Q: What are the target and the starting design?

A: The target is a heme oxygenase from Aurantimonadaceae, possibly one domain of it, and the binder is a 90-residue minibinder. All structures and outcomes here are computed, not measured.

Target: MNETAAFTTKTISPERQGRIPDDLRTYLRAHTAESHGRLDRRFEAIESRPSLADYHRFILMNLVAYRALSSFFEAPARGRAALSVAIEGNRARLERDASGMDLACAGETAFALDPFGPPETVGLAYVLDGSKLGARFIHRRLEKAGLFAHGQGAAQRYLAGAFVGDEPLAAAAGEPLADGEAPKQRALQAALATFGLFERSLDIAERAHERTMPAR

Starting design: SSEEELDKLEEKVEDLLKNIKDMSDDEIVDAVNDILEELDVSDDDFEAIEEAVADSLEKLPREAAIEVIKQQLDYIWYWIQRKKGEKEDE

Co-folded model of the target and the binder:
């Protein structure tokens, strides 16, 4: 208990390695700020004037993105990744929400990371966990605006699944990352690719939404 | 907030991110709320973060709660950057 307890209390075991190391988090945050800002600005109207149209765009963006993520994780080498369960769950919620609101989007985009290993898992999880927080802010605003009241037609399964109480996707991130700049750069490239996926997915969603809504 | 005030807030966020694992639950809540009070954010955003911090500390194992709260702090950090960008555009 003596020496062993001291080493145990100082180092590794209690910190189960499903979280992002602090220096990597700082690195990812700083180097993805522009991507985050671009995406946030595409939805800034929800902050003051939430609308069903903005909610539809948000759901379709996520649907397109999560379809691409699900396809990426279908490959046999990746099908057991801890993230694949969470991604498929969110895709299913988004499919039901879109169907329940009579929204459809046939547009697709690809998502690929090569290589795909522990650094890429961390970068991907970082962005997906952040998007769950964004979903919570959107949910609160739409709820206060009454868009989830009966007869309004808005479905909220994806947003409800983004609530606190679920462990972060970072718990599914790979265990140890090697020290050095190369793992950090791989994680960053995966995070940037994931933001790029959401940006492309939003463009696709907006084109699909325009085609399914009366133009006038 | 002035640019100097935003720089101080950014430092507070970064210090909290660095030290959070060694803080008590009450210290974490107080530190987050102090930062939010100095930011000119909407009441909805303030309440959303306040709820997330409290719920996480109540409902999750401590290590998971800290991770969720770190994600909240990253979001606050992005808000600070946005406010700095708004001042530069003027």
């Amino acid at each position: 208990m003596n020496e062993t307890a001291a080493f145990t209390t100082k180092t590794i075991s209690p910190e189960r390695q499903g979280r992002i190391p602090d220096d990597l988090r700082t690195y990812l945050r700083a180097h993805t700020a522009e991507s985050h800002g671009r995406l946030d600005r595409r939805f800034e109207a929800i902050e003051s004037r939430p609308s069903l149209a903005d909610y539809h765009r948000f759901i379709l963006m996520n649907l397109v993105a999560y379809r691409a993520l699900s396809s990426f994780f279908e490959a046999p080498a990746r099908g057991r990744a801890a993230l694949s369960v969470a991604i498929e769950g969110n895709r299913a919620r988004l499919e039901r929400d879109a169907s329940g609101m009579d929204l459809a989007c046939a547009g697709e985009t690809a998502f690929a990371l090569d290589p795909f290993g522990p650094p890429e898992t961390v970068g991907l999880a970082y962005v997906l966990d952040g998007s769950k927080l964004g979903a919570r802010f959107i949910h609160r605003r739409l709820e206060k605006a009454g868009l989830f009241a009966h007869g309004q037609g808005a479905a909220q399964r994806y947003l409800a699944g983004a609530f606190v109480g679920d462990e972060p996707l970072a718990a599914a991130a790979g265990e140890p990352l090697a020290d050095g700049e190369a793992p950090k750069q791989r994680a960053l490239q995966a995070a940037l690719a994931t933001f790029g996926l959401f940006e492309r997915s939003l463009d696709i969603a907006e084109r699909a939404h325009e085609r399914t809504m009366p133009a006038r | 907030s002035s640019e100097e005030e935003l720089d101080k807030l950014e430092e507070k966020v970064e210090d909290l991110l660095k030290n959070i694992k060694d803080m008590s639950d009450d210290e974490i809540v107080d530190a987050v709320n102090d930062i939010l009070e100095e930011l000119d954010v909407s009441d909805d955003d303030f309440e959303a973060i306040e709820e997330a911090v409290a719920d996480s500390l109540e409902k999750l194992p401590r290590e998971a709660a800290i991770e969720v709260i770190k994600q909240q702090l990253d979001y606050i950090w992005y808000w600070i950057q946005r406010k700095k960008g708004e001042k530069e555009d003027e």

The binder sits mainly on its third and fourth helices. Acidic residues on the third face the target's Arg140, Arg141 and Lys144. On the fourth, Asp74 pairs with the target's Arg25 and Arg29, while Tyr75, Trp77 and Tyr78 cover the target's surface around Ala33 and His36.

Q: What does alanine in place of the binder's Asp89 do?

A: Predicted binding is essentially unchanged. Neither side chain keeps hold of the target from this spot near the chain's end, and the starting design stays.

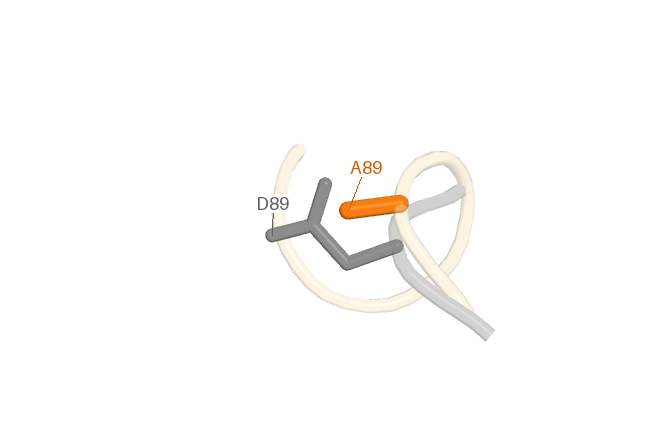
Alanine in place of Asp89, with no target residue near enough to draw; close-ups show old side chains gray, new ones orange and target residues blue. Only one of the repeated predictions is pictured each time, with dashes for its possible hydrogen bonds; the text goes by what most predictions agree on, which may be fewer bonds.

Q: And valine in place of Glu51, with proline in place of Asp55?

A: The candidate is level by the score and is not kept. Position 51 trades a salt bridge with the target's Arg140 for a graze against Arg136, and position 55 leaves the target's Val164. Both original contacts seem dispensable.

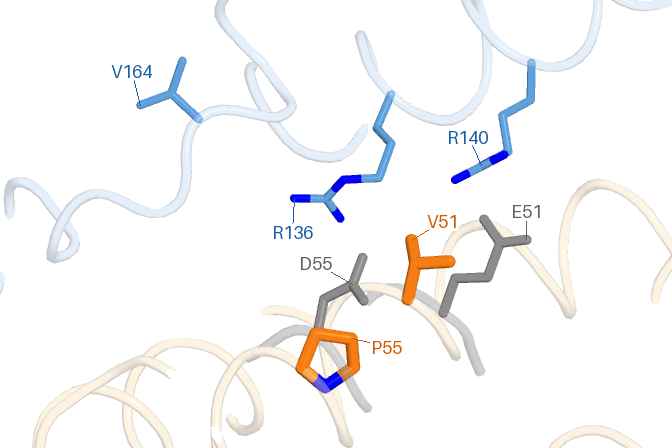
Valine at 51 and proline at 55, with target Arg136, Arg140 and Val164.

Q: Methionine in place of Glu14, and lysine in place of Ala64?

A: That is a predicted loss. Met14 settles against the target's Arg29, and Lys64 forms a salt bridge with the target's Glu167, where both original residues made only slight contact. These added contacts do not explain the decline.

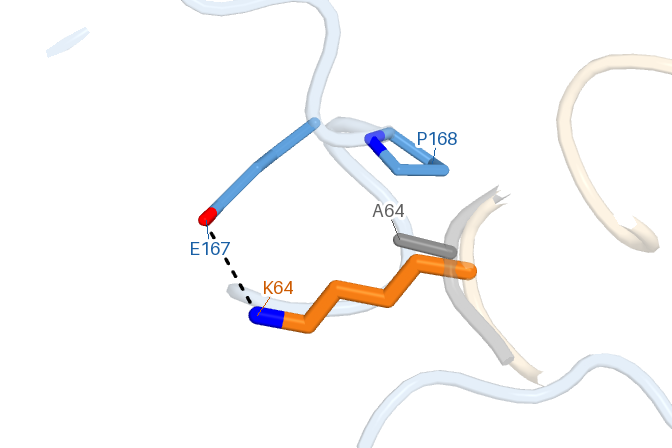
Lysine at 64, with target Glu167 and Pro168.

Q: What about asparagine in place of Asp45 and aspartate in place of Gln71?

A: The model sees little difference. Asn45 gives up a salt bridge with the target's Arg141 and rests on Phe137. Asp71 pairs with the target's Arg25 but puts negative charge beside Asp129, to which glutamine hydrogen-bonded. Gains and costs may cancel.

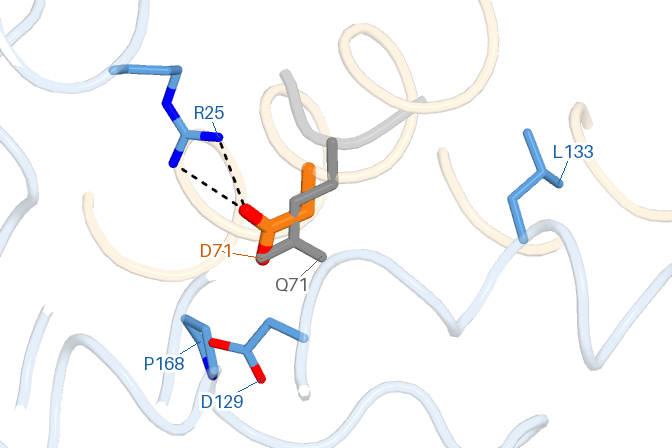
Aspartate at 71, with target Arg25, Asp129, Leu133 and Pro168.

Q: Tyrosine in place of Gln71, plus lysine in place of Gly85?

A: The score holds steady, so the starting design remains. Tyr71 keeps the hydrogen bond to the target's Asp129 and spreads onto Arg25, Tyr126 and Pro168, while position 85 stays out of contact. There appears to be room for a ring at 71.

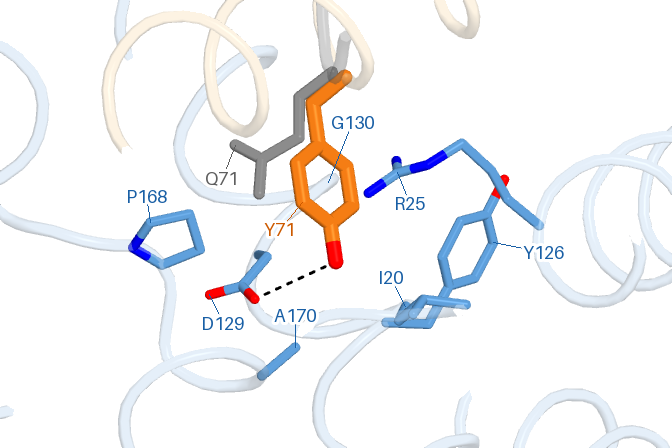
Tyrosine at 71, with target residues including Arg25, Tyr126, Asp129 and Pro168.

Q: How does valine in place of Ala48 fare?

A: It is superior by the score and becomes the best design so far. Alanine rested on the target's Phe137; valine also reaches Arg136 and Arg140. Its branched side chain probably fills the space between the ring and the arginines' hydrocarbon stems.

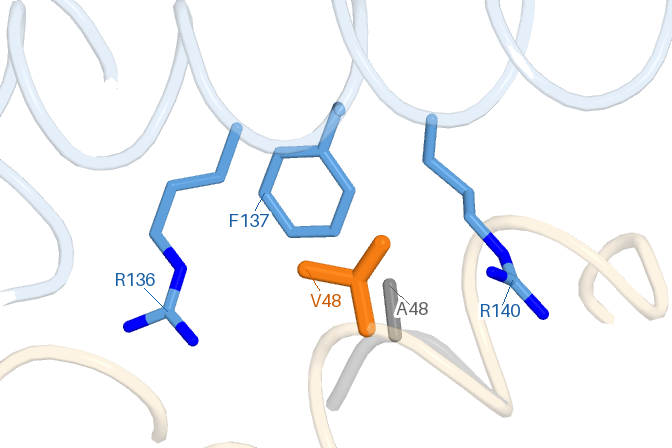
Valine at 48, with target Arg136, Phe137 and Arg140.

Q: Lysine in place of Glu63, together with threonine in place of Asp74?

A: Predicted binding is far weaker. Position 63 loses the salt bridge it had with the target's Arg19. Thr74 touches the target's Arg29 and Tyr126 but cannot replace aspartate's salt bridges to Arg25 and Arg29. Removing acids from this arginine-rich patch is the likely cause, though the two substitutions cannot be separated.

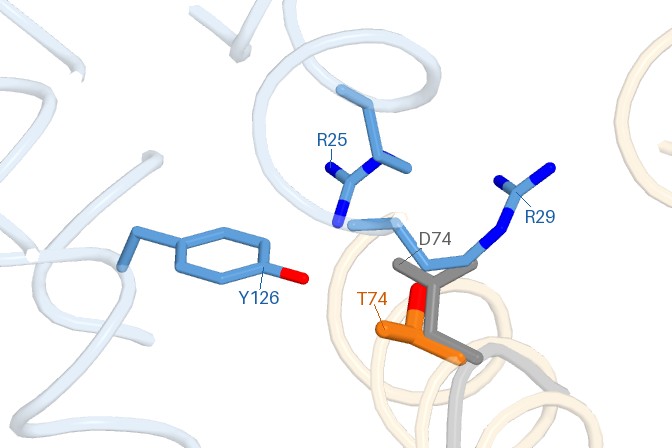
Threonine at 74, with target Arg25, Arg29 and Tyr126.

Q: Asparagine in place of Leu17, and tyrosine in place of Trp77?

A: This candidate is less likely to bind, by the model. Asn17, like leucine, only brushes the target's Arg29. Tyr77 keeps tryptophan's contact with Arg29 but loses the target's Ala33, so the smaller ring may be responsible.

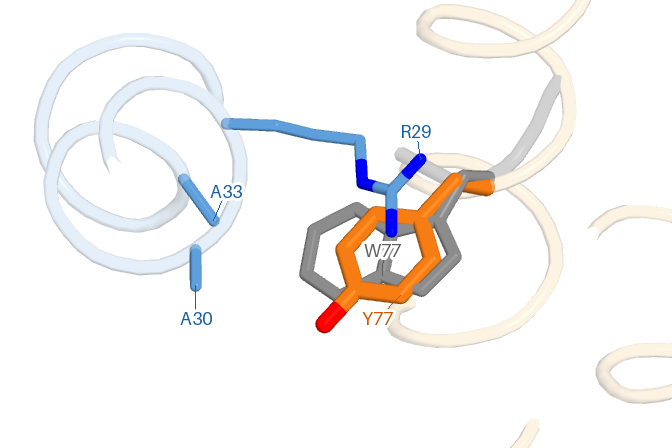
Tyrosine at 77, with target Arg29, Ala30 and Ala33.

Q: And tryptophan in place of Lys70?

A: It is inferior by the score. Tryptophan lies against the target's Arg19, Asp22 and Arg25, but lysine's salt bridge with Asp22 is gone. That pairing seems worth more than added bulk, even with lysine close to the positive Arg25.

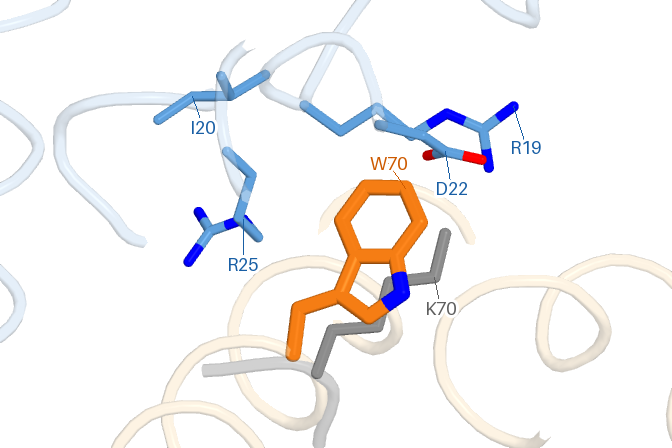
Tryptophan at 70, with target Arg19, Ile20, Asp22 and Arg25.

Q: What happens with glutamine in place of Lys59?

A: The prediction hardly moves. Lysine had no lasting contact, and glutamine merely skims the target's Gly165. It is not adopted.

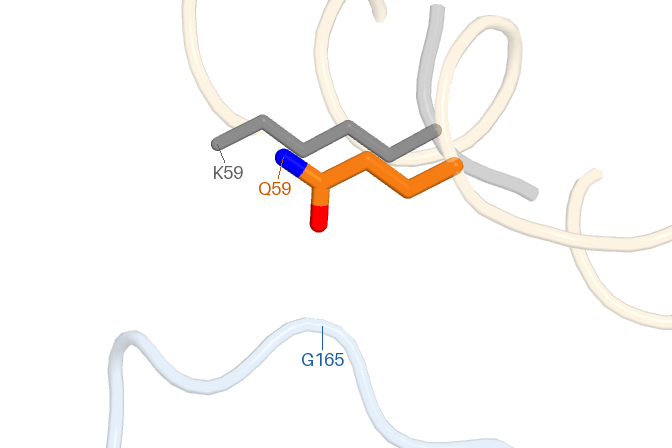
Glutamine at 59, with target Gly165.

Q: Aspartate in place of Glu63?

A: It ties with the best design so far, which stays. The shorter acid preserves the salt bridge with the target's Arg19, suggesting that either length serves.

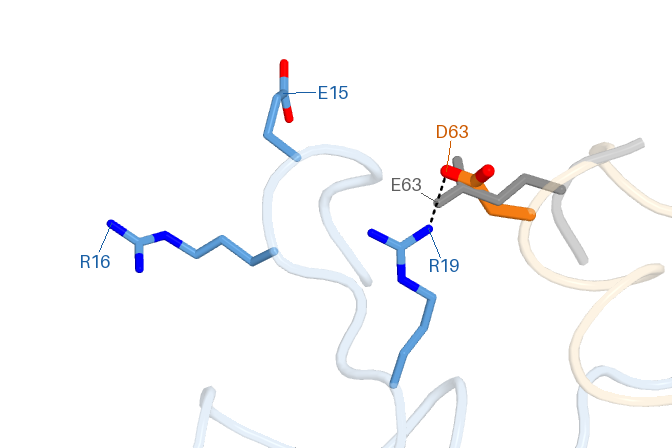
Aspartate at 63, with target Glu15, Arg16 and Arg19.

Q: How about isoleucine in place of Tyr78?

A: Predicted binding is about the same, and tyrosine is retained. Isoleucine still meets the target's Ala33 and His36, but lacks the hydrogen bonds to Thr32 and the backbone of Arg29. Nonpolar contact may be enough here.

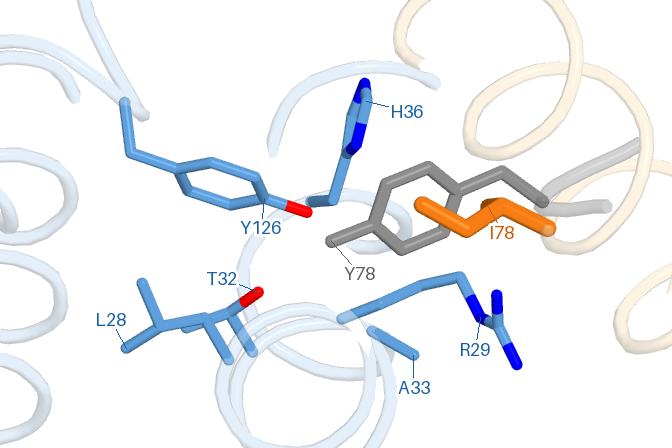
Isoleucine at 78, with target residues including Arg29, Thr32, Ala33 and His36.

Q: Serine in place of Leu60?

A: There is no clear predicted gain or loss, so leucine stays. This binder loop residue exchanges contact with the target's Gly165 for a hydrogen bond to Asp166, apparently an even trade.

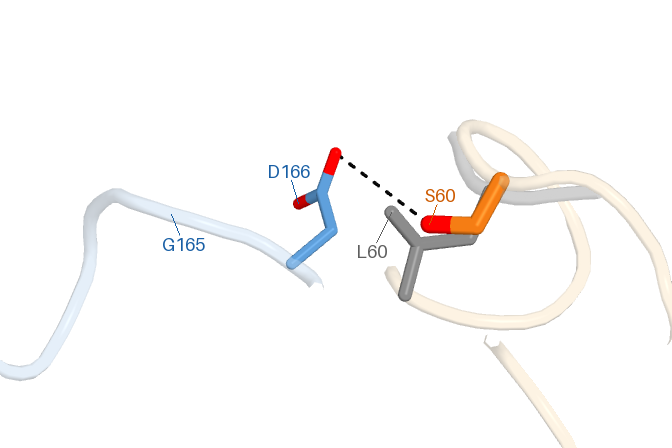
Serine at 60, with target Gly165 and Asp166.

Q: Glutamine in place of Leu17, with lysine in place of Arg82?

A: The pair brings a predicted gain, and both are carried forward. Where leucine grazed the target's Arg29, Gln17 hydrogen-bonds to it, to Thr26 and to the backbone of Asp22, bonds the shorter asparagine did not make. Lys82 loses arginine's salt bridge with the target's Glu47. Glutamine is the more plausible contributor, but it is not tested alone.

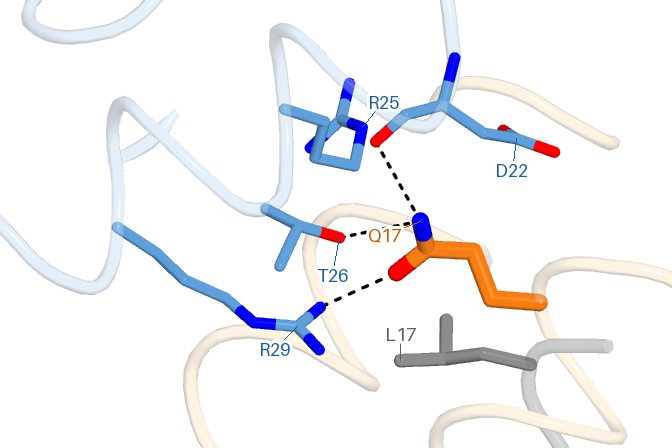
Glutamine at 17, with target Asp22, Arg25, Thr26 and Arg29.

Q: And phenylalanine in place of Ala52?

A: The candidate is about as likely to bind, by the model, and is not kept. The ring lies against the target's Leu133 and Arg136, where alanine just reached Arg136, yet the extra contact brings no evident benefit.

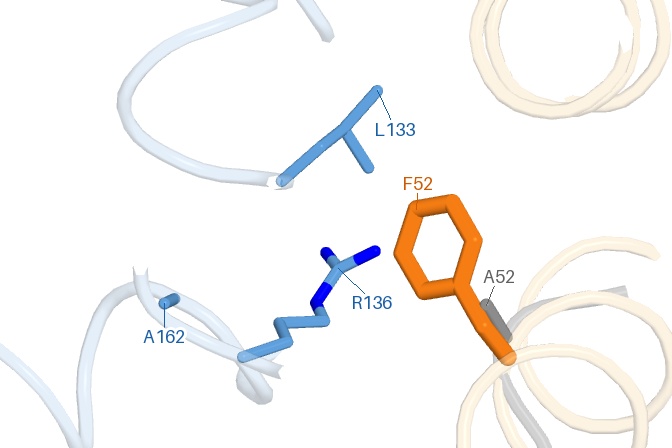
Phenylalanine at 52, with target Leu133, Arg136 and Ala162.

Q: Aspartate in place of Val48, and serine in place of Tyr75?

A: Predicted binding is weaker. Asp48 gains a salt bridge with the target's Arg140 but leaves Arg136 and Phe137. Tyr75 lay against the target's His36, Leu133, Gly134 and Phe137 and hydrogen-bonded to the backbone at Gly130 and Gly134; serine only brushes Leu133. The binder's Ile49 and Trp79 also lose Phe137. Uncovering that ring probably hurts, though either substitution could be responsible.

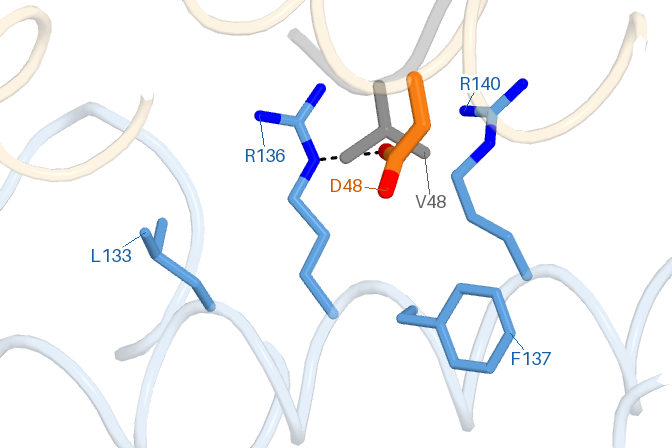
Aspartate at 48, with target Leu133, Arg136, Phe137 and Arg140.

Q: Aspartate in place of Lys21, along with aspartate in place of Glu63?

A: This candidate is more likely to bind, by the model, and both substitutions are kept. Lys21 had no stable contact, whereas Asp21 forms a salt bridge with the target's Arg19. Asp63 keeps its own bridge to that arginine and nestles against it, as the binder's Ile66 now does. Since aspartate at 63 alone made little difference earlier, the gain probably comes from Asp21 or the combination.

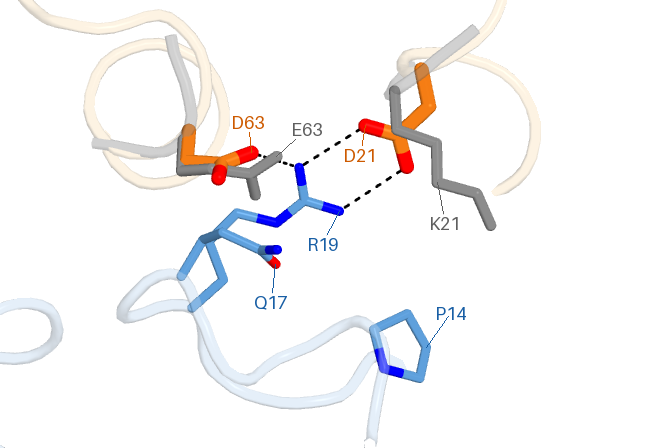
Aspartates at 21 and 63, with target Pro14, Gln17 and Arg19.

Q: Which design is best overall?

A: That last candidate, carrying Gln17, Asp21, Val48, Asp63 and Lys82. It is far superior to the start by the score, and its interface is predicted with confidence.

Final design: SSEEELDKLEEKVEDLQKNIDDMSDDEIVDAVNDILEELDVSDDDFEVIEEAVADSLEKLPRDAAIEVIKQQLDYIWYWIQKKKGEKEDE

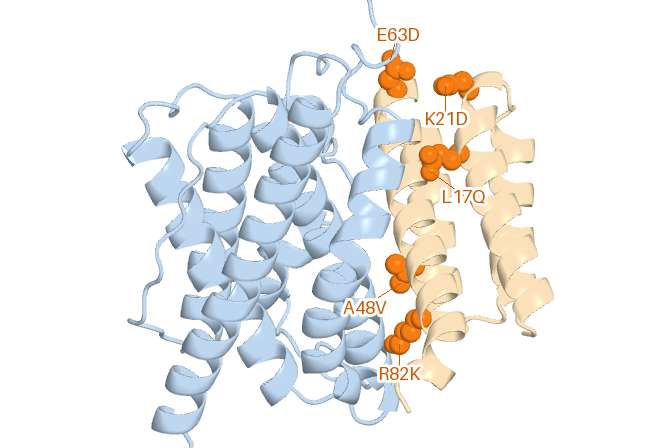
The final complex, with the target pale blue, the binder pale orange and the side chains that differ from the start as orange spheres.

Q: What does this target want from a binder?

A: The predictions favor acids at binder positions 21 and 63 for the target's Arg19, and at 74 for its Arg25 and Arg29. They favor lysine at 70 opposite the target's Asp22, and glutamine at 17 reaching its Thr26 and Arg29. For packing, they favor valine at 48 and tyrosine at 75 around the target's Phe137, and tryptophan at 77 over its Ala33. Support is most direct for 48 and 70, since the other preferences rest on paired substitutions.

Binder positions 52, 59, 60, 71, 78 and 89 tolerate the replacements tried. The predictions argue against removing acids from the Arg19, Arg25 and Arg29 patch, putting small polar residues at 48 and 75 together, or trading Lys70's salt bridge for bulk. Extra contact alone is no guarantee of stronger predicted binding.